# Nanobody variants against a SUKH-3 immunity protein

The starting design is a nanobody that sits with all three CDR loops against its target, the SUKH-3 immunity protein of an Actinomycetes toxin-antitoxin system. Structures and binding effects alike are computed, not measured, and may be mistaken.

Target sequence: MDDDPVGVPEGLTQRARAFVRQNGVRVDALDVTRWREPWLGFGIPAEEIDRVAAYQRSWGGLVLPPALMYGGGPRYLNADTPEPSPDDGWWFEAGLRRTAVQYGFMIGPTGEFGIHGDHWVPLHASVEGWVESLSLAHHAIASAHRVTRLTGDEVEIIDLDEYELVPEVEGLADSWWRDDDTLIAVYTGEAEAFAAQEHRTTIVYEFASSG

Starting design: EVQLLESGGGLVQPGGSLRLSCAASGFTFGARQMSWVRQAPGKGPEWVSGIEAFTGNTYYADSVQGRFTISRDNSKNTLYLQMNSLRAEDTAVYYCARVSLGLGSPENFENYIFSRGQGTLVTVSS

Here is the predicted structure of the unmutated complex.
């Protein structure tokens, strides 16, 4: 804690905490105390403002290395004004996009991290799950001796039943799978967002066996 | 669903005036920073003007300062751009944009846009 100049959020695995500590920096971010009273005056519920404040305390201003997918993911994690979601509840931006992708990044009514273009596609059940996926990809690219990218119909070559789900990713549209020598990242978010199966992507990371 | 629908574009002679409107829905309009952005044929996008949530403070690109006026009517969920003393170089598709809070006169403004509309064409020609 006290030797943590980045301010690594709680609720991450040891690998993801190390990833954030080593690769993250903090920039200036939305100050919820400046906006609380005007937001209340527009009828935004206090509990939803508190959700934004909690997100900003843990994640606000955090810049991480770009994701492999989703145009790199958010430029940095930073909330903005909460809005009524298309379903019941309230949501808010997770952070501004890095590139001109056709969707924004959102935190859903129950904490999901996802993308929203024409419709809402939750990727992970939490922002922690999103960051766990980033840390896994970062580790995998540094350590794998072979990386295979499969797209569209090619993704069907992989039989996921042979692998174990990686639970800390808390995957929804996206998921990670493993055995002793392999990590597999399954990315379906853009395929769902664009209703276009050619956007399915699976990355297979193979590691050298130690015996 | 967030919707931004621009209108009021058309053909006008140099020195003329137009008023653009942007009808907004699906978000808390009065709590959002709003901007106008334009894209001339064969050019990259250009930030034109912004108006702050709550304070109503306005900002303008140097190229339009003194000629254009941004305004908003929160009771009608509508953003406006009054364009006077129009010039040929103002010819562009004009977009209404919902942007991050605190955005006044941004470098790299595209990185601060949450959503924008389909645009309305303004042609300034004699």
């Amino acid at each position: 804690m006290d030797d943590d100049p980045v301010g690594v959020p709680e609720g991450l695995t040891q690998r993801a905490r190390a990833f954030v500590r080593q690769n993250g920096v903090r920039v200036d971010a939305l100050d919820v105390t400046r906006w609380r009273e005007p937001w209340l005056g527009f009828g935004i519920p206090a509990e939803e403002i508190d959700r934004v404040a909690a997100y900003q305390r843990s994640w606000g201003g955090l810049v991480l290395p770009p994701a492999l997918m989703y145009g790199g993911g958010p430029r940095y994690l930073n909330a903005d004004t909460p809005e009524p979601s298309p379903d019941d509840g309230w949501w808010f931006e997770a952070g501004l996009r890095r590139t001109a992708v056709q969707y924004g990044f959102m935190i859903g009514p129950t904490g999901e991290f996802g993308i929203h273009g024409d419709h809402w596609v939750p990727l992970h059940a939490s922002v922690e799950g999103w960051v766990e996926s980033l840390s896994l990809a970062h580790h995998a690219i540094a350590s794998a001796h072979r990386v295979t990218r499969l797209t569209g119909d090619e993704v069907e070559i992989i039989d996921l039943d042979e692998y174990e789900l990686v639970p800390e990713v808390e995957g929804l549209a996206d998921s990670w799978w493993r055995d002793d020598d392999t990590l597999i990242a399954v990315y379906t978010g853009e395929a769902e967002a664009f209703a276009a199966q050619e956007h399915r992507t699976t990355i297979v990371y193979e590691f050298a066996s130690s015996g | 669903e967030v919707q931004l629908l621009e209108s009021g574009g058309g053909l006008v002679q140099p020195g003329g005036s137009l008023r653009l409107s942007c009808a907004a829905s699906g978000f808390t309009f009065g709590a959002r920073q709003m901007s106008w952005v334009r894209q001339a044929p064969g050019k990259g996008p250009e930030w034109v003007s912004g108006i702050e949530a709550f304070t109503g403070n306005t900002y303008y690109a140097d190229s339009v300062q003194g000629r254009f006026t941004i305004s908003r009517d929160n009771s009608k969920n509508t953003l406006y751009l009054q364009m006077n003393s129009l010039r040929a170089e103002d010819t562009a598709v004009y977009y209404c944009a919902r942007v991050s809070l605190g955005l006044g006169s941004p470098e790299n403004f595209e990185n601060y846009i949450f959503s924008r509309g389909q645009g309305t064409l303004v042609t300034v020609s004699s």

Numbering is sequential along each chain, with no antibody scheme. In CDR1, T28 touches target F42 and E83, A31 hydrogen-bonds through its backbone to target T81, and R32 forms salt bridges with target D80, E83 and E93. In CDR2, F54 lies on a target helix. In CDR3, L101 rests among target L30, W35 and D80, while Y112 and F114 meet target L96.

Every swap is in the binder, and each mutant is built on the running best and compared with it.

## The target helix and the CDR3 contacts

F54W+S100Y enlarges two side chains. F54 lies against target W35, P38, W39 and F42, while S100 only grazes target D80 and L96. The mutant comes out far behind in the prediction. It has no reliable placement on the target, so crowding is only a guess, and either swap could be responsible.

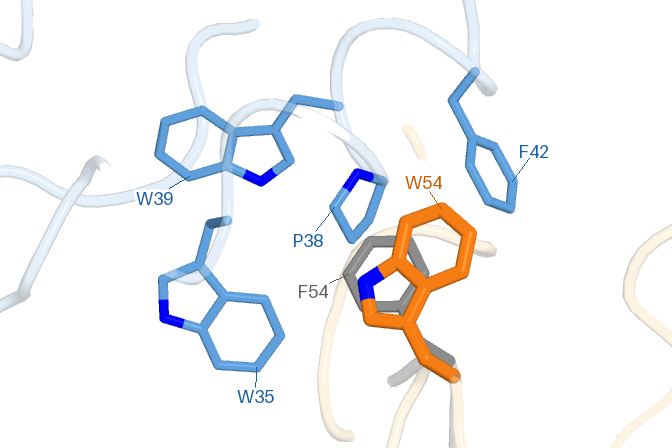
F54W laid onto the earlier pose beside target W35, P38, W39 and F42, with the old side chain gray, the new one orange and target residues blue. In every panel, a dashed line is a polar contact in that particular model; the text counts only contacts that most of the models share.

N111W+F114Q changes an asparagine that skims target R75, L96, R97 and R98, and a phenylalanine resting on target D80, E93 and L96. In the prediction, the pair comes out behind. Its binding geometry is uncertain, and the cost could lie in the lost ring at 114 or the added bulk at 111.

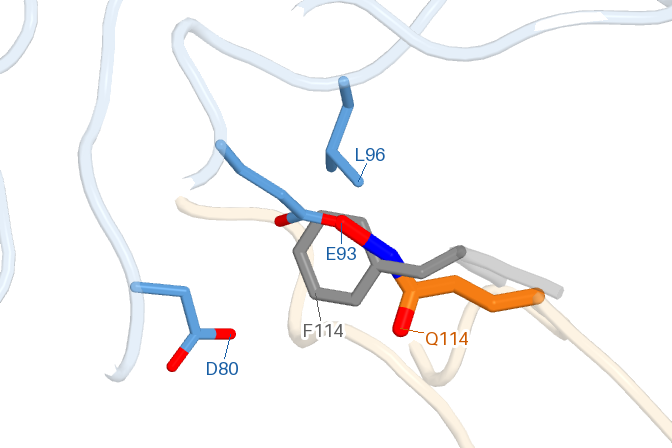
F114Q with target D80, E93 and L96.

G102D puts an aspartate where glycine makes no lasting contact with the target. This mutant comes out ahead in the prediction and becomes the running best. D102 now leans on target L30. The added contact probably helps, and replacing a flexible glycine may also steady CDR3.

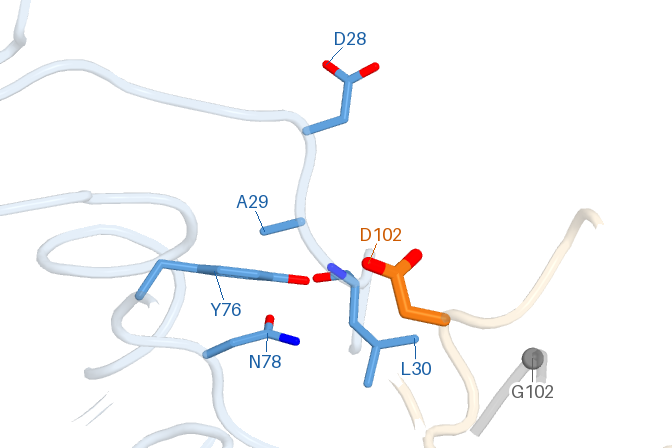
G102D near target D28, A29, L30, Y76 and N78.

## Around binder L101 and CDR1

L101Y replaces a leucine that nestles against target L30, W35 and D80 and hydrogen-bonds to D80 through its backbone. The prediction puts it far behind, with no dependable pose. Since the swap stands alone, it shows that this position is sensitive. Tyrosine's long, flat ring plausibly fits poorly where a branched aliphatic side chain sits.

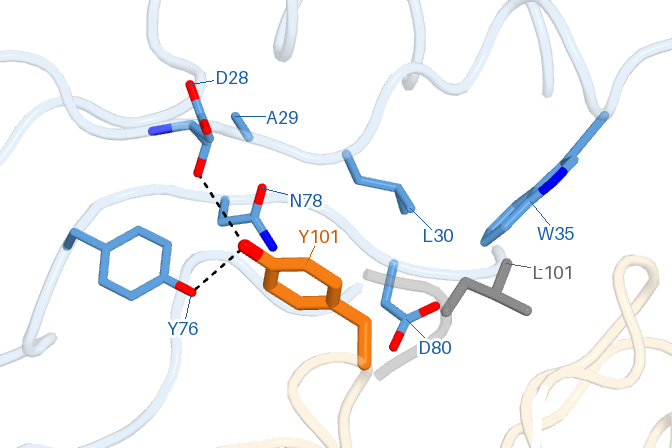
L101Y among target D28, A29, L30, W35, Y76, N78 and D80.

F54W+L101F enlarges both the phenylalanine on the target helix and the leucine beside target L30, two residues that share target W35. This mutant also comes out far behind in the prediction. No clear pose emerges. Keeping both positions hydrophobic is apparently not enough, though the two effects cannot be separated.

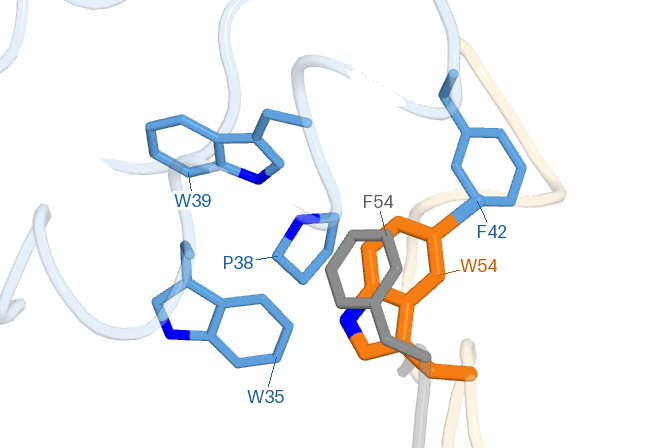
F54W with target W35, P38, W39 and F42.

T28Y+F114E alters a threonine that touches target F42 and hydrogen-bonds to target E83, along with the ring on target D80, E93 and L96. In the running best, F114 also makes a backbone hydrogen bond to target R97. The pair lands far behind in the prediction and cannot be placed with confidence. Glutamate may be repelled by the two target acids, and the tyrosine could add a cost of its own.

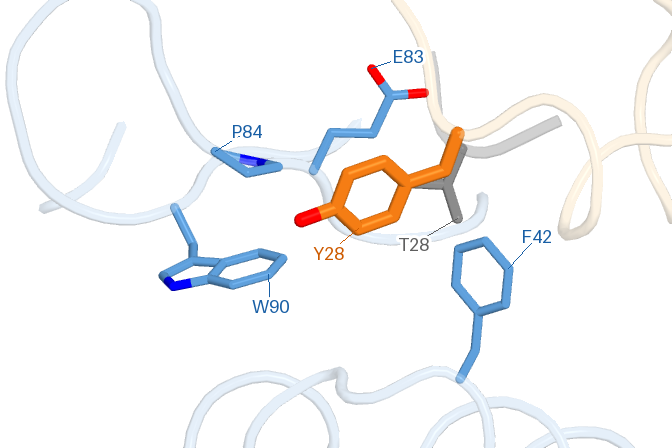
T28Y near target F42, E83, P84 and W90.

L101R+N111D introduces two charges, one at the leucine against target L30, W35 and D80, the other at an asparagine that now hydrogen-bonds to target R75. It comes out far behind in the prediction. There is no trustworthy pose to inspect, but arginine in a largely nonpolar site is a reasonable suspect.

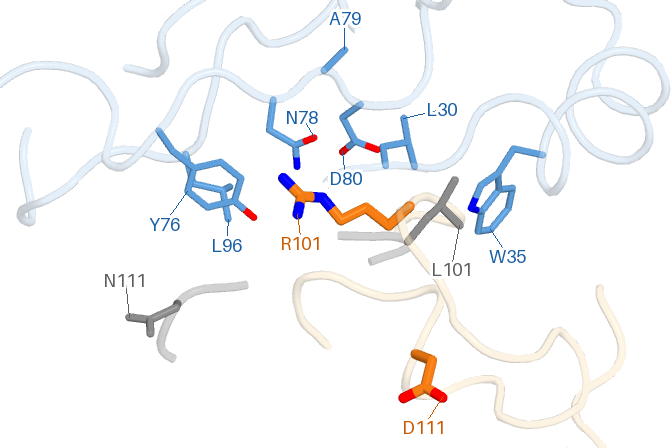
L101R+N111D with target residues including L30, W35, D80 and L96.

L101R alone changes the same leucine and leaves N111 on target R75. Again the mutant is far behind in the prediction, its placement unresolved. Arginine is therefore enough to cause a large loss. Even with target D80 nearby, a long charged side chain seems a poor partner for target L30 and W35.

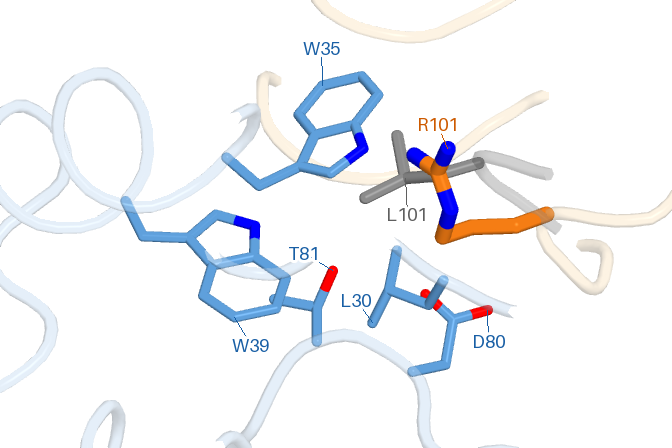
L101R with target L30, W35, W39, D80 and T81.

## Target R75, the helix and the acidic patch

F54I+N111D trims the ring on target W35, P38, W39 and F42 to isoleucine and gives the asparagine beside target R75 a negative charge. The pair comes out ahead in the prediction, and both swaps join G102D in the running best. D111 forms a salt bridge with target R75, while I54 keeps all the helix contacts except W39. Binder R98 gains a salt bridge to target E83, although CDR1 loses some hydrogen bonds. Charge pairing is a plausible contributor, but either swap may be helping.

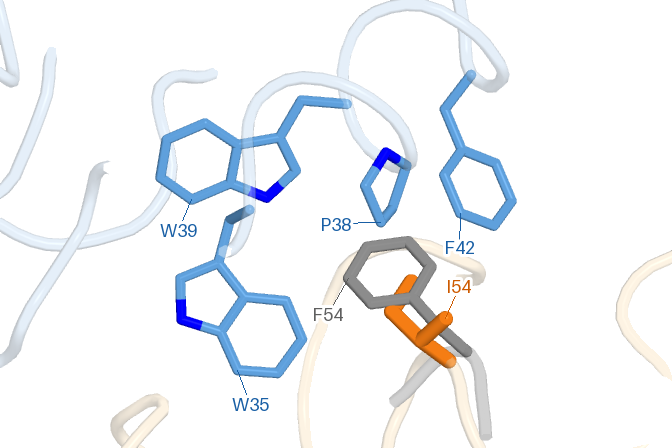
F54I against target W35, P38, W39 and F42.

D111G removes the side chain paired with target R75. The mutant falls behind in the prediction. Glycine merely brushes target R97, binder R32 and R98 lose their salt bridges to target E93, and binder S100 loses a hydrogen bond to target D80. This suggests that the aspartate both binds its own partner and helps position the surrounding interface.

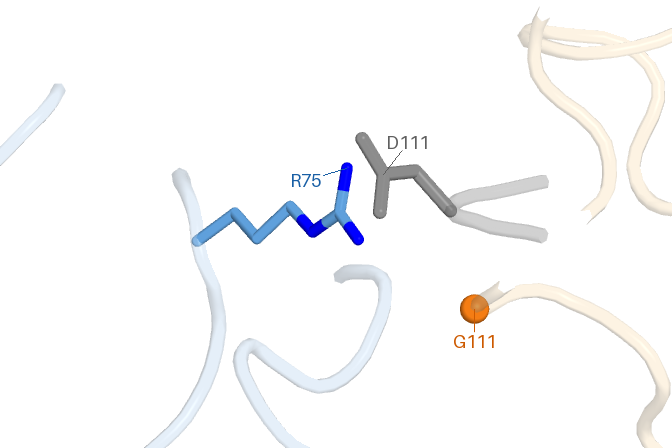
D111G beside target R75.

R98K+F114S changes a binder arginine bridging target E83 and E93, plus the ring lying on target D80, E93 and L96. The predicted result is far behind the running best. K98 pairs only with target E83, and S114 hardly reaches target E93. Binder D102 also trades target L30 for a hydrogen bond to target N78. Both swaps give up contact with E93, so both may contribute.

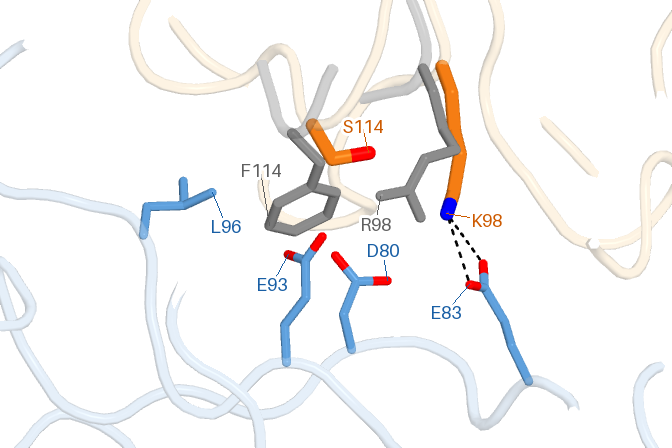
R98K+F114S with target D80, E83, E93 and L96.

I54D puts a charge in place of the isoleucine on target W35, P38 and F42. It comes out about level in the prediction, and the running best keeps I54. D54 still touches target W35 and P38 and adds a salt bridge to target R34, while binder A53 picks up target W35. These gains may offset the lost hydrophobic contact.

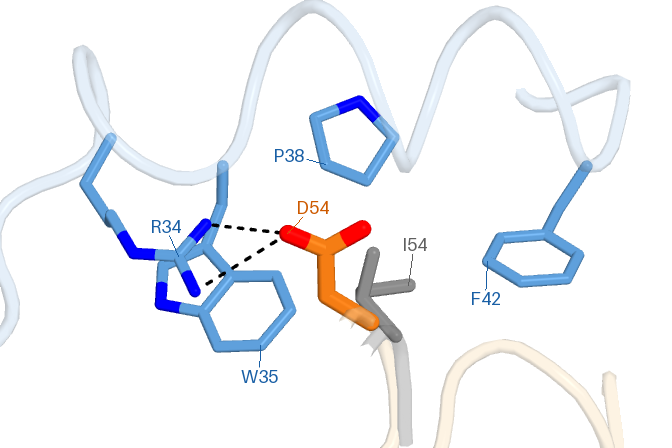
I54D with target R34, W35, P38 and F42.

L101I+I113W changes the leucine now touching target L30, W35, W39 and D80, and an isoleucine in faint contact with target R97. The combination ends up far behind in the prediction, without a well-defined pose. Isoleucine branches closer to the backbone than leucine and may fit the site badly, but the bulky tryptophan could equally be the cause.

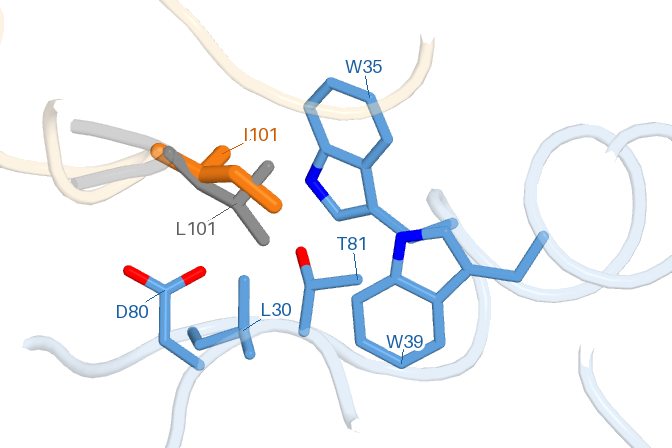
L101I among target L30, W35, W39, D80 and T81.

A53P+F114Y replaces an alanine that has no consistent target contact and adds a hydroxyl to the ring on target D80, E93 and L96. This mutant comes out ahead in the prediction, and both swaps are carried forward. P53 takes over the target W35 contact from I54, and binder E52 gains a salt bridge to target R34. Y114 keeps the ring's packing, hydrogen-bonds to target D80 and makes a backbone hydrogen bond to target R97. Proline may stiffen CDR2 while tyrosine supplies a donor to an acidic surface, but their shares are unknown.

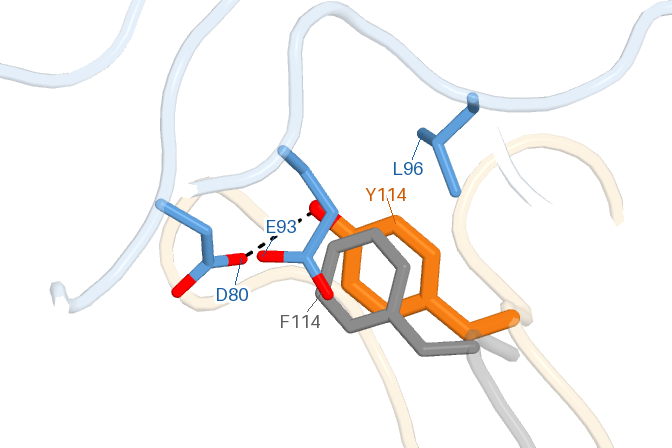
F114Y with target D80, E93 and L96.

## Target D80, E83 and E93

R32Y+Y112R exchanges residue types between two sites. R32 pairs with target D80, E83 and E93, whereas Y112 now only skims target Y76 and L96. In the prediction it comes out far behind. Y32 touches target T81 and hydrogen-bonds to target E83, but the salt bridges are gone, and R112 just grazes target L96. The positive charge probably matters because of where it sits.

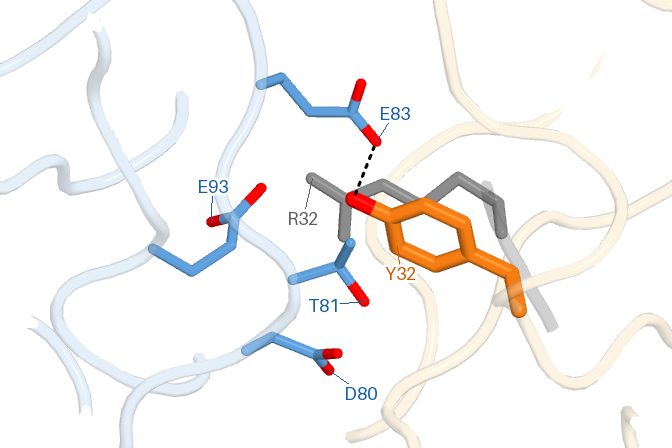
R32Y with target D80, T81, E83 and E93.

D111I+Y114R replaces the aspartate paired with target R75 and the tyrosine covering target D80, E93 and L96. The prediction leaves this pair far behind, and the binder shifts on the target. I111 settles against target L96, R97 and T99, while R114 forms a salt bridge with target E93. These new contacts apparently cannot make up for the lost R75 pairing and ring packing.

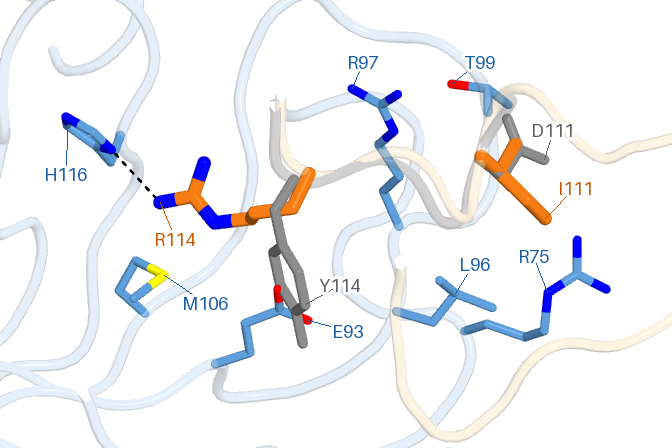
D111I+Y114R, with the earlier binder laid onto the mutant's pose, near target R75, E93, L96, R97 and T99.

Y114L alone swaps that same ring, with its hydrogen bond to target D80, for an aliphatic side chain. It comes out far behind in the prediction. L114 reaches only target E93, and binder A31 loses its backbone hydrogen bond to target T81. The site seems to need the breadth of an aromatic ring, which also fits the losses in pairs carrying glutamine, glutamate, serine or arginine here.

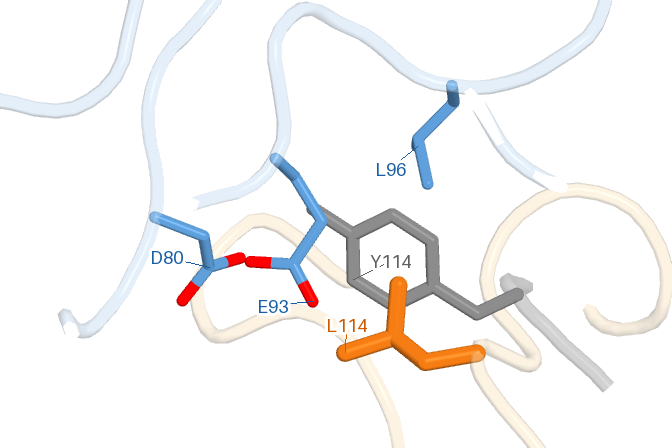
Y114L with target D80, E93 and L96.

## CDR2 on the helix

I54Y places a phenol ring where isoleucine now meets target P38, W39 and F42. The mutant comes out behind in the prediction. Despite its size, Y54 touches only target P38, and binder E52 loses contact with target W35. With P53 next door, the larger side chain may have trouble lying along the helix.

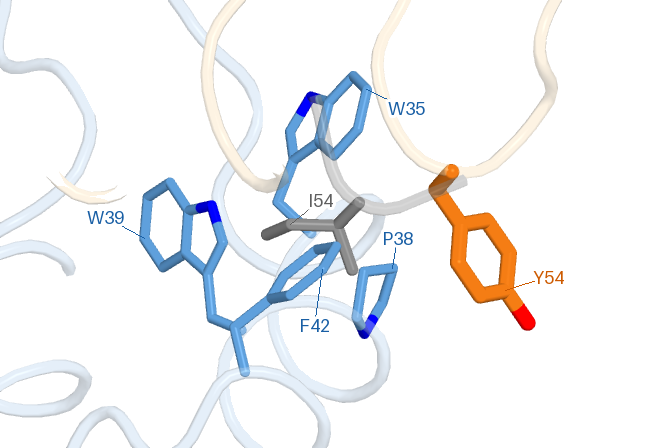
I54Y against target W35, P38, W39 and F42.

## The whole interface

The best design overall carries A53P+F54I+G102D+N111D+F114Y. It comes out far ahead of the start in the prediction, with a confidently modelled interface.

Final design: EVQLLESGGGLVQPGGSLRLSCAASGFTFGARQMSWVRQAPGKGPEWVSGIEPITGNTYYADSVQGRFTISRDNSKNTLYLQMNSLRAEDTAVYYCARVSLDLGSPENFEDYIYSRGQGTLVTVSS

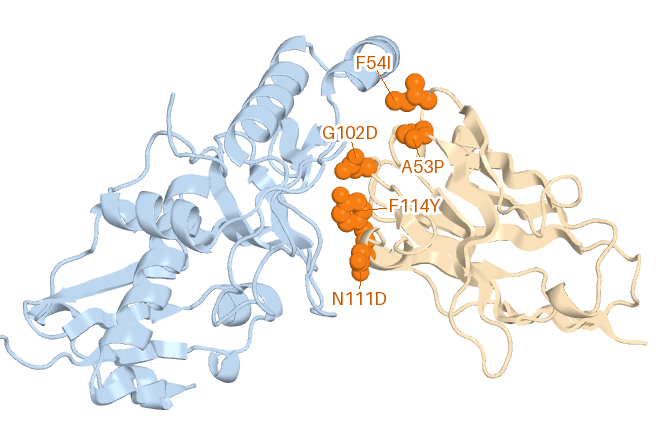
The final complex, with the target pale blue, the binder pale orange and side chains that differ from the start as orange spheres.

The predictions favor a binder that keeps leucine at 101, against target L30, W35 and W39, and an aromatic ring at 114, across target D80, E93 and L96. Tyrosine there adds a hydrogen bond to target D80, although its advantage over phenylalanine appears only together with P53.

Around these contacts they favor matched charges: arginines at 32 and 98 facing the target's acidic patch, and aspartate at 111 facing target R75. The evidence for the arginines comes from paired swaps. Aspartate also does better than glycine at 102, where in the final model it touches target A29 and L30 and hydrogen-bonds to target N78. Position 54 allows more variety, with isoleucine on the helix and aspartate reaching target R34 faring about equally.

The clearest things to avoid, according to the predictions, are tyrosine or arginine at 101 and leucine at 114, followed by glycine at 111 and tyrosine at 54. Every mutant that adds a tryptophan also falls behind, though always alongside another swap. On this surface, shape and well-placed charge seem to count for more than added bulk.